Target, a MalT-like TPR region domain-containing protein from leotiomyceta: MALGPKHTSTLFIVNNLGNFYANQGKLAEAEAMYSRVLQGYKMAIGPELLYSYIPALNTMFAFGDLFSRTDHKDMAKVIYIRALSGYTTV

Starting binder: SDSKFKAIKGLLKAFLAFSLEYPEGDESVSEAEFDLKELLELLKKHGIDIEDLDELFEDVFDEEFEEFENEISDYVKRQKRRVEAKIDEIDKQ

Modelled complex:
């Protein structure tokens, strides 16, 4: 499988912008960035390939950390399990 | 004009290399944060959109992502262990 369309490489930068905001405690901004990244990957490679695409799994992992830090541990576990499933099958 | 692209290329390369190796490390946060901030400031200064970086610096993205793919199996194993630990942490709370 190719790495996807050309512009998906810049979504990696947007993901790291999310990490930057999260480390500053700007959690709403981090959430917006991670959502933008996952939506961008979904649009670029489709929903069925999303869960086997390692950059998307990494964003899901970071999103899980955000849910855990904001006291949404049930949501954190759901997305961690989804990321784990992806890492296990790649 | 060429010097602005050289500076952006250097920052992009350093940022990509570090971020792909250390996606959640404390050291990754410090150095990646600095490189990202400088990169964004330089892009703004020269009127370059983030979405144009793929085309302008395709060789940098191709090189760094190829290096990442050479180590992807070990990377995936590490990420799998890390996410398993996070799930276990939640289950213990």
């Amino acid at each position: 499988m190719a790495l996807g369309p050309k512009h998906t490489s810049t979504l990696f930068i947007v993901n790291n912008l999310g990490n930057f905001y999260a480390n500053q405690g700007k959690l709403a901004e981090a959430e917006a960035m991670y959502s933008r990244v996952l939506q961008g990957y979904k649009m670029a490679i489709g929903p069925e390939l999303l869960y086997s695409y390692i950059p998307a799994l990494n964003t899901m992992f970071a999103f899980g950390d955000l849910f855990s830090r904001t006291d949404h541990k049930d949501m954190a576990k759901v997305i961690y399990i989804r990321a784990l499933s992806g890492y296990t099958t790649v | 004009s060429d010097s602005k692209f050289k500076a952006i290329k250097g920052l992009l390369k350093a940022f990509l290399a570090f971020s792909l190796e250390y996606p959640e490390g404390d050291e990754s946060v410090s150095e990646a944060e600095f490189d990202l901030k400088e990169l964004l400031e330089l892009l703004k200064k020269h009127g370059i959109d983030i979405e144009d970086l793929d085309e302008l610096f395709e060789d940098v993205f191709d090189e760094e992502f190829e290096e990442f793919e050479n180590e992807i199996s070990d990377y995936v194993k590490r990420q799998k262990r890390r996410v398993e630990a996070k799930i276990d942490e939640i289950d213990k709370q």

All structures and binding outcomes here are computed, not measured.

## Mutant 1

With binder aspartate 54 to glutamate and valine 83 to leucine in place, predicted binding falls. Asp54 hydrogen-bonds to the target's His7 backbone and packs against Ser9 and Thr10, whereas the longer glutamate touches only Lys6. Leu83 keeps valine's hydrophobic contacts and adds target Ala83, suggesting that the cost lies at position 54.

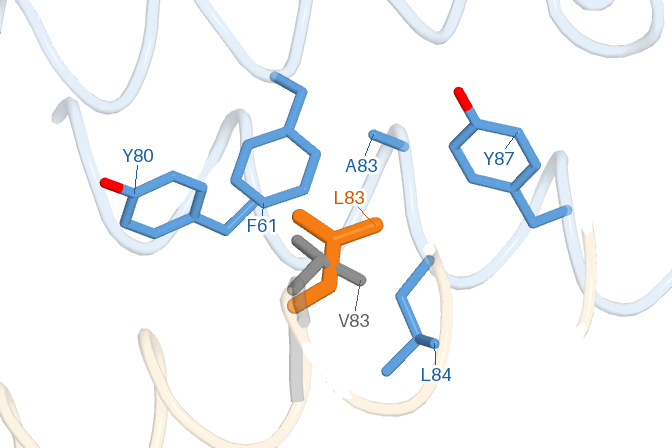
Valine 83 (gray) to leucine (orange), with target Phe61, Tyr80, Ala83, Leu84 and Tyr87 (blue). The close-ups each come from a single predicted structure, whose polar contacts are dashed; the description keeps to bonds found in a majority of the models.

## Mutant 2

For glutamate 33 to aspartate, isoleucine 72 to valine and arginine 82 to glutamate, predicted affinity drops sharply relative to the incumbent, still the starting binder. The original residues rest on target Phe20, Ile54 and Phe61, respectively. Each replacement is shorter and may lose that reach, but no reliable complex emerges to show this.

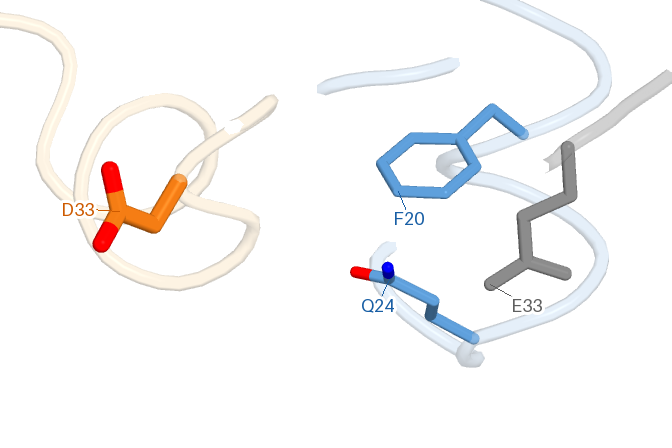
Glutamate 33 to aspartate, overlaid on the earlier pose, with target Phe20 and Gln24.

## Mutant 3

Carrying glutamate 33 to tyrosine, tyrosine 75 to asparagine and valine 76 to methionine, the binder is expected to bind much worse. Its placement becomes uncertain. In the incumbent, Tyr75 covers target Ile54 and hydrogen-bonds to Asn58, while Val76 meets Ile54, Tyr87 and Val90. Losing the ring could weaken this patch, though the swaps are not separated.

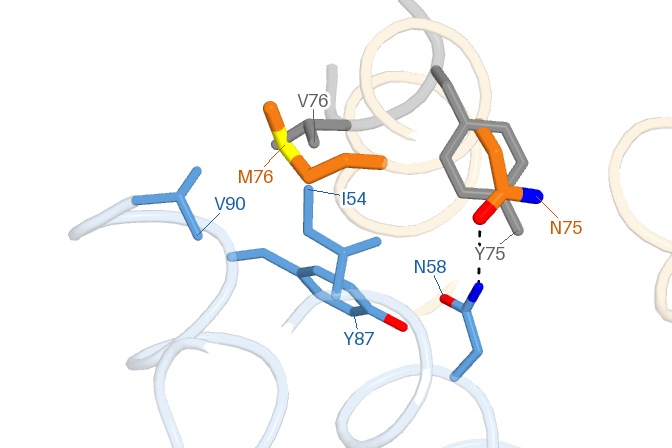
Valine 76 to methionine and tyrosine 75 to asparagine, with target Ile54, Asn58, Tyr87 and Val90.

## Mutant 4

Swapping aspartate 54 to tyrosine and glutamine 79 to serine makes the modelled binder stick far less tightly. No dependable pose results. Both original residues form hydrogen bonds, to the target's His7 backbone and Asn58 respectively; tyrosine may be too bulky to substitute, and serine too short.

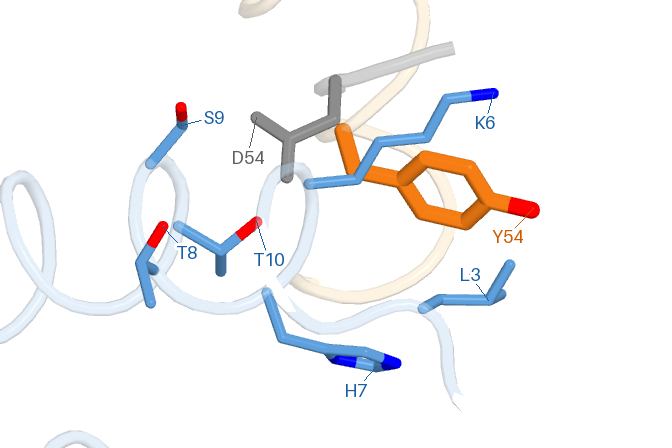
Aspartate 54 to tyrosine, with target Lys6, His7, Thr8, Ser9 and Thr10.

## Mutant 5

Leucine 20 to glutamate with lysine 80 to arginine renders the binder less potent in predicted binding. Arg80 retains lysine's contacts with target Leu84 and Thr88. The pose shifts, however, and both Glu20 and the binder's Leu16 leave target Phe12, plausibly because a carboxylate is a poor cover for that ring.

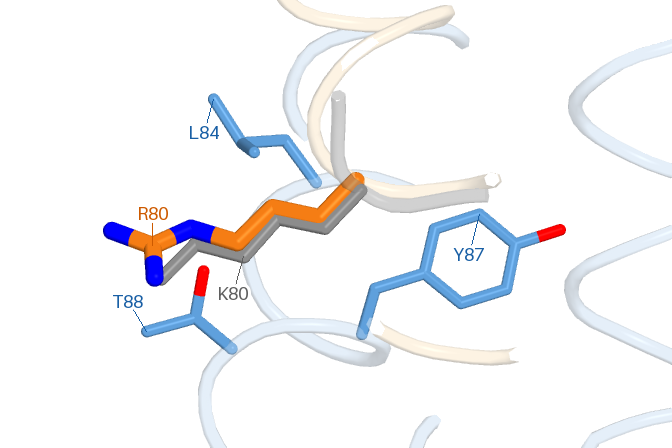
Lysine 80 to arginine, with target Leu84, Tyr87 and Thr88.

## Mutant 6

With serine 30 to glutamate, aspartate 54 to glutamate and isoleucine 72 to leucine, computed binding falls. Position 30 stays off the interface, and Leu72 still meets target Ile54. Glu54 hydrogen-bonds to target His7 but gives up Ser9 and Thr10, again suggesting that aspartate's length fits better.

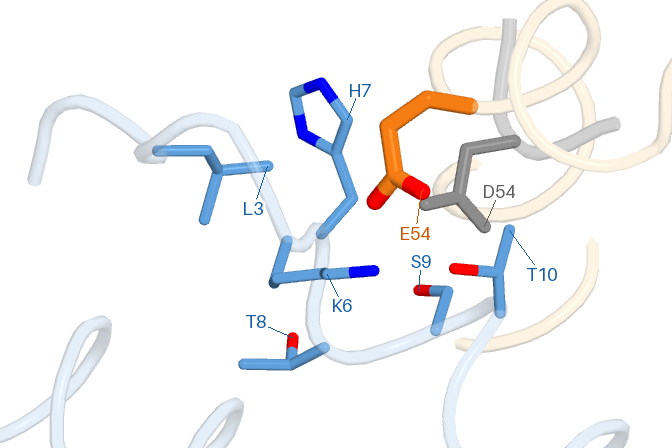
Aspartate 54 to glutamate, with target Lys6, His7, Thr8, Ser9 and Thr10.

## Mutant 7

For leucine 16 to phenylalanine, leucine 53 to valine and aspartate 91 to alanine, predicted affinity stays about level. Phe16 keeps the contact with target Phe12, and position 53 remains marginal. Ala91 forfeits a salt bridge to target Lys77, a loss possibly offset by new hydrogen bonding between the binder's Asp54 and target Ser9. The incumbent stays.

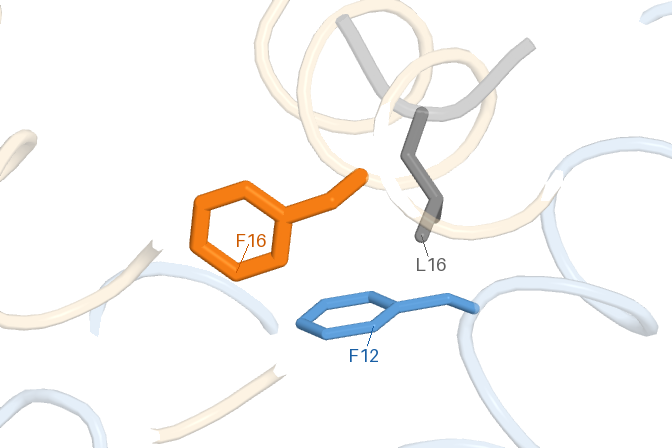
Leucine 16 to phenylalanine, with target Phe12.

## Mutant 8

With leucine 53 to tryptophan and aspartate 54 to threonine, the binder is predicted to bind far worse. It finds no convincing position. Leu53 only grazes target Thr10 and Ile13, but tryptophan might crowd them, while threonine removes the neighbouring carboxylate that accepts backbone hydrogen bonds.

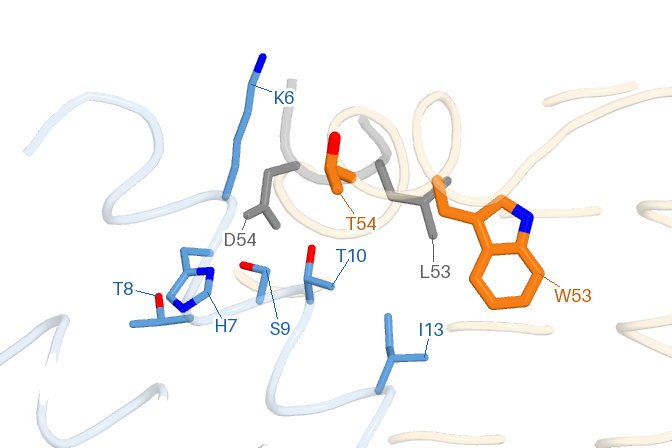
Aspartate 54 to threonine and leucine 53 to tryptophan, with target His7, Ser9, Thr10 and Ile13.

## Mutant 9

Together, phenylalanine 68 to tryptophan, isoleucine 87 to methionine and glutamine 93 to leucine are expected to loosen binding greatly. In the incumbent, Phe68 has no lasting target contact, Gln93 touches target Lys73, and Ile87 nestles against Tyr80, Ile81 and Leu84. Flexible methionine may fill that site less well, but without a trustworthy pose the cause is unresolved.

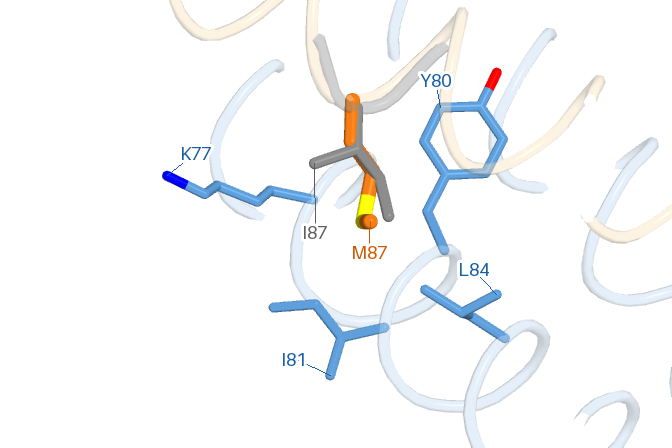
Isoleucine 87 to methionine, with target Lys77, Tyr80, Ile81 and Leu84.

## Mutant 10

Phenylalanine 65 to tyrosine with lysine 86 to arginine renders the binder more potent in predicted binding. The ring at 65 moves from target Leu3 and Ser9 to Pro55. Arg86 preserves lysine's packing on target Phe61 and Tyr80 and its salt bridge to Asp65, a combination suited to a long, positive side chain. The binder's Pro23 also gains target Asn19 and Asn58. Neither swap can be credited alone; both enter the new incumbent.

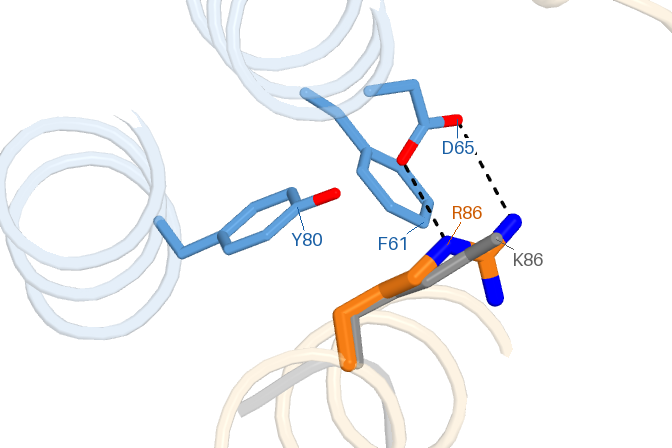
Lysine 86 to arginine, with target Phe61, Asp65 and Tyr80.

## Mutant 11

With isoleucine 50 to leucine, phenylalanine 61 to tyrosine and tyrosine 75 to phenylalanine, modelled binding falls. Leu50 loses isoleucine's packing on target Ile13 and backbone hydrogen bond to Thr10. The ring at 61 leaves target Thr8 and Phe12 for Tyr53. Phe75 still covers target Ile54 but lacks the hydroxyl that bonds to Asn58. Any of these could contribute.

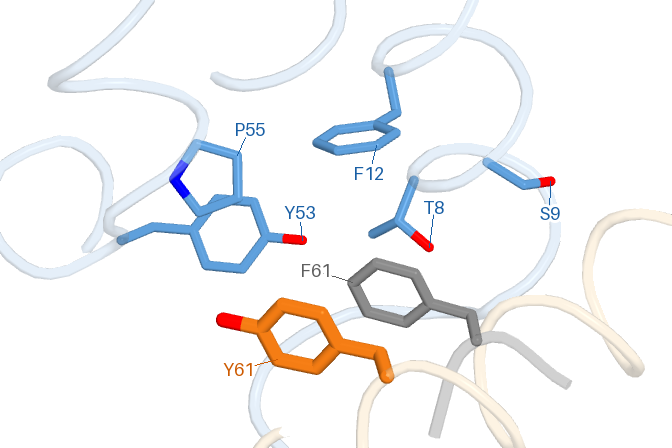
Phenylalanine 61 to tyrosine, with target Thr8, Ser9, Phe12, Tyr53 and Pro55.

## Mutant 12

For aspartate 54 to leucine, glutamate 58 to tyrosine and phenylalanine 61 to alanine, computed affinity falls steeply. The complex cannot be modelled reliably. Glu58 has no stable target partner, but leucine cannot reproduce Asp54's hydrogen bonds to the target backbone from His7 to Ser9, and alanine removes the ring lying on Phe12. Both losses probably matter.

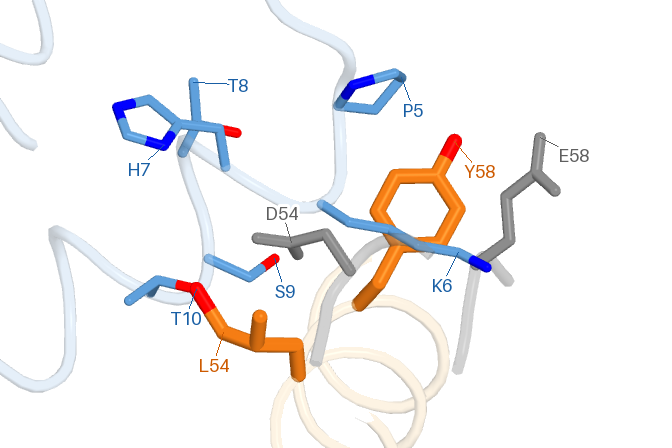
Aspartate 54 to leucine and glutamate 58 to tyrosine, with target Lys6, His7, Thr8, Ser9 and Thr10.

## Mutant 13

Given phenylalanine 68 to lysine, isoleucine 72 to valine and lysine 80 to phenylalanine, the binder is expected to bind much worse. Its pose is poorly defined. The incumbent's Phe68 and Ile72 both cover target Ile54, and a charge and a smaller side chain may leave it exposed. A rigid ring might also fit poorly where Lys80 lies along target Leu84, Tyr87 and Thr88.

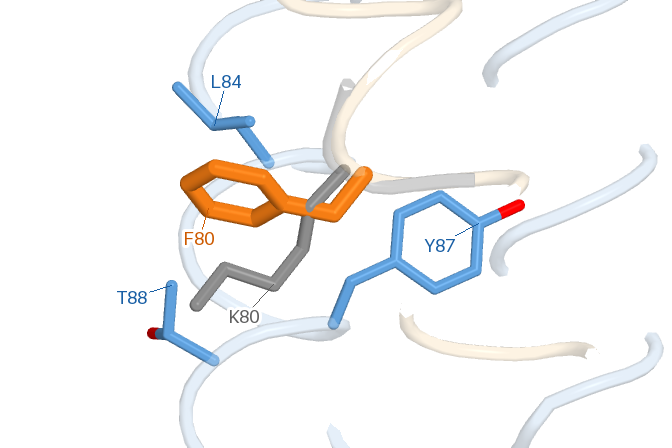
Lysine 80 to phenylalanine, with target Leu84, Tyr87 and Thr88.

## Mutant 14

Swapping leucine 16 to isoleucine, serine 19 to alanine and valine 29 to phenylalanine makes the modelled binder stick more tightly. Ile16 and Ala19 both remain on target Phe12, whose ring may prefer alanine's methyl to serine's hydroxyl. Phe29 just brushes target Asn19, and the binder's Asp54 gains hydrogen bonds to Thr10. These small changes do not single out a cause. The mutant becomes the incumbent.

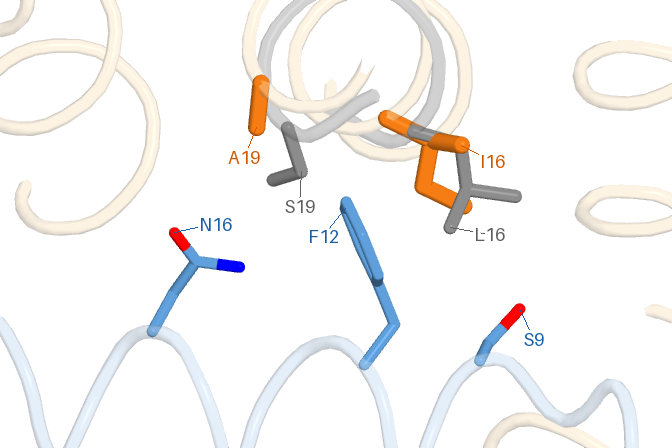
Leucine 16 to isoleucine and serine 19 to alanine, with target Ser9, Phe12 and Asn16.

## Mutant 15

Glutamate 24 to proline, phenylalanine 57 to isoleucine and valine 83 to leucine together strengthen predicted binding. In a binder loop, Glu24 only skims target Asn19, whereas Pro24 settles on Asn58, Phe61 and Ala62. Ile57 engages target Ser9 and Ile13, where phenylalanine had no persistent contact. Leu83 again adds target Ala83, so its presence in Mutant 1 need not have been harmful. Broader nonpolar packing plausibly explains the gain, and all three swaps are kept.

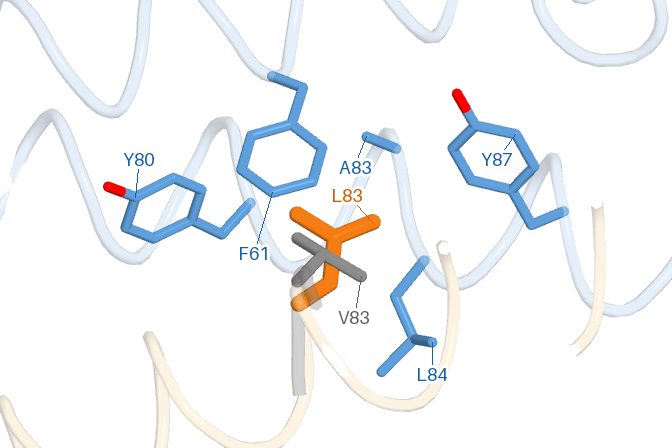
Valine 83 to leucine, with target Phe61, Tyr80, Ala83, Leu84 and Tyr87.

## Mutant 16

With isoleucine 50 to leucine, glutamate 58 to aspartate and aspartate 91 to glutamate, predicted binding falls sharply. Position 50 loses a faint contact with target Ile13, position 58 shifts from Ser9 to Lys6, and Glu91 keeps the Lys77 salt bridge. Elsewhere, the binder's Ala19 leaves target Phe12, and its Glu33 stops hydrogen-bonding to Asn23. These modest changes hardly explain so large a drop.

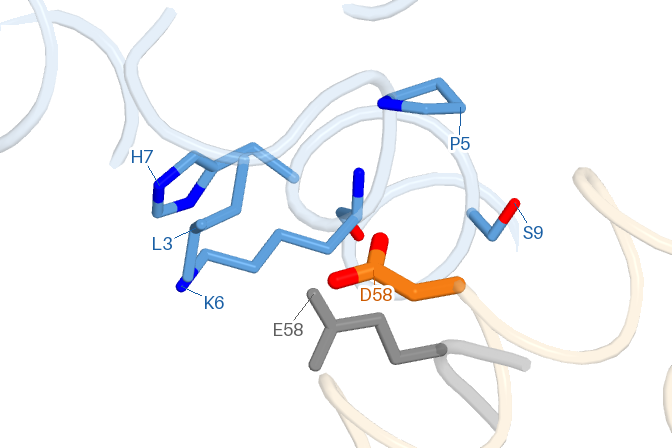
Glutamate 58 to aspartate, with target Leu3, Pro5, Lys6, His7 and Ser9.

## What the predictions favor

The best design is Mutant 15, which also carries the swaps of Mutants 10 and 14. It has a confidently modelled interface and is predicted to bind far better than the starting binder.

Final binder: SDSKFKAIKGLLKAFIAFALEYPPGDESFSEAEFDLKELLELLKKHGIDIEDLDELIEDVFDEEYEEFENEISDYVKRQKRRLEARIDEIDKQ

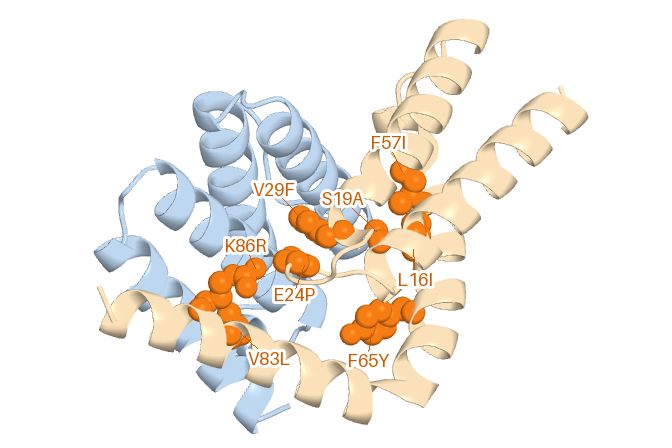
The final complex, with the target pale blue, the binder pale orange and side chains differing from the start as orange spheres.

The predictions favor nonpolar cover for three target patches. Binder positions 15, 16, 19, 20, 57 and 61 cover Phe12 and Ile13. Binder Phe68, Ile72 and Tyr75 cover Ile54. Binder Leu83, Ile87 and Ile90 spread over the surface around Tyr80, with the binder's Pro24 joining in at target Phe61.

The favored polar anchors are a short carboxylate at binder position 54 near target Ser9 and Thr10, hydrogen-bonding side chains at 75 and 79 for Asn58, and a long positive residue at 86 for Asp65. The salt bridge from position 91 to target Lys77 appears more dispensable.

Replacing Asp54 is the clearest thing to avoid, since every mutant that does so has weaker predicted binding. Placing charge against target Phe12, reducing the cover on Ile54 or removing the binder's Tyr75 hydroxyl also looks unfavorable, although each is tested only alongside other swaps.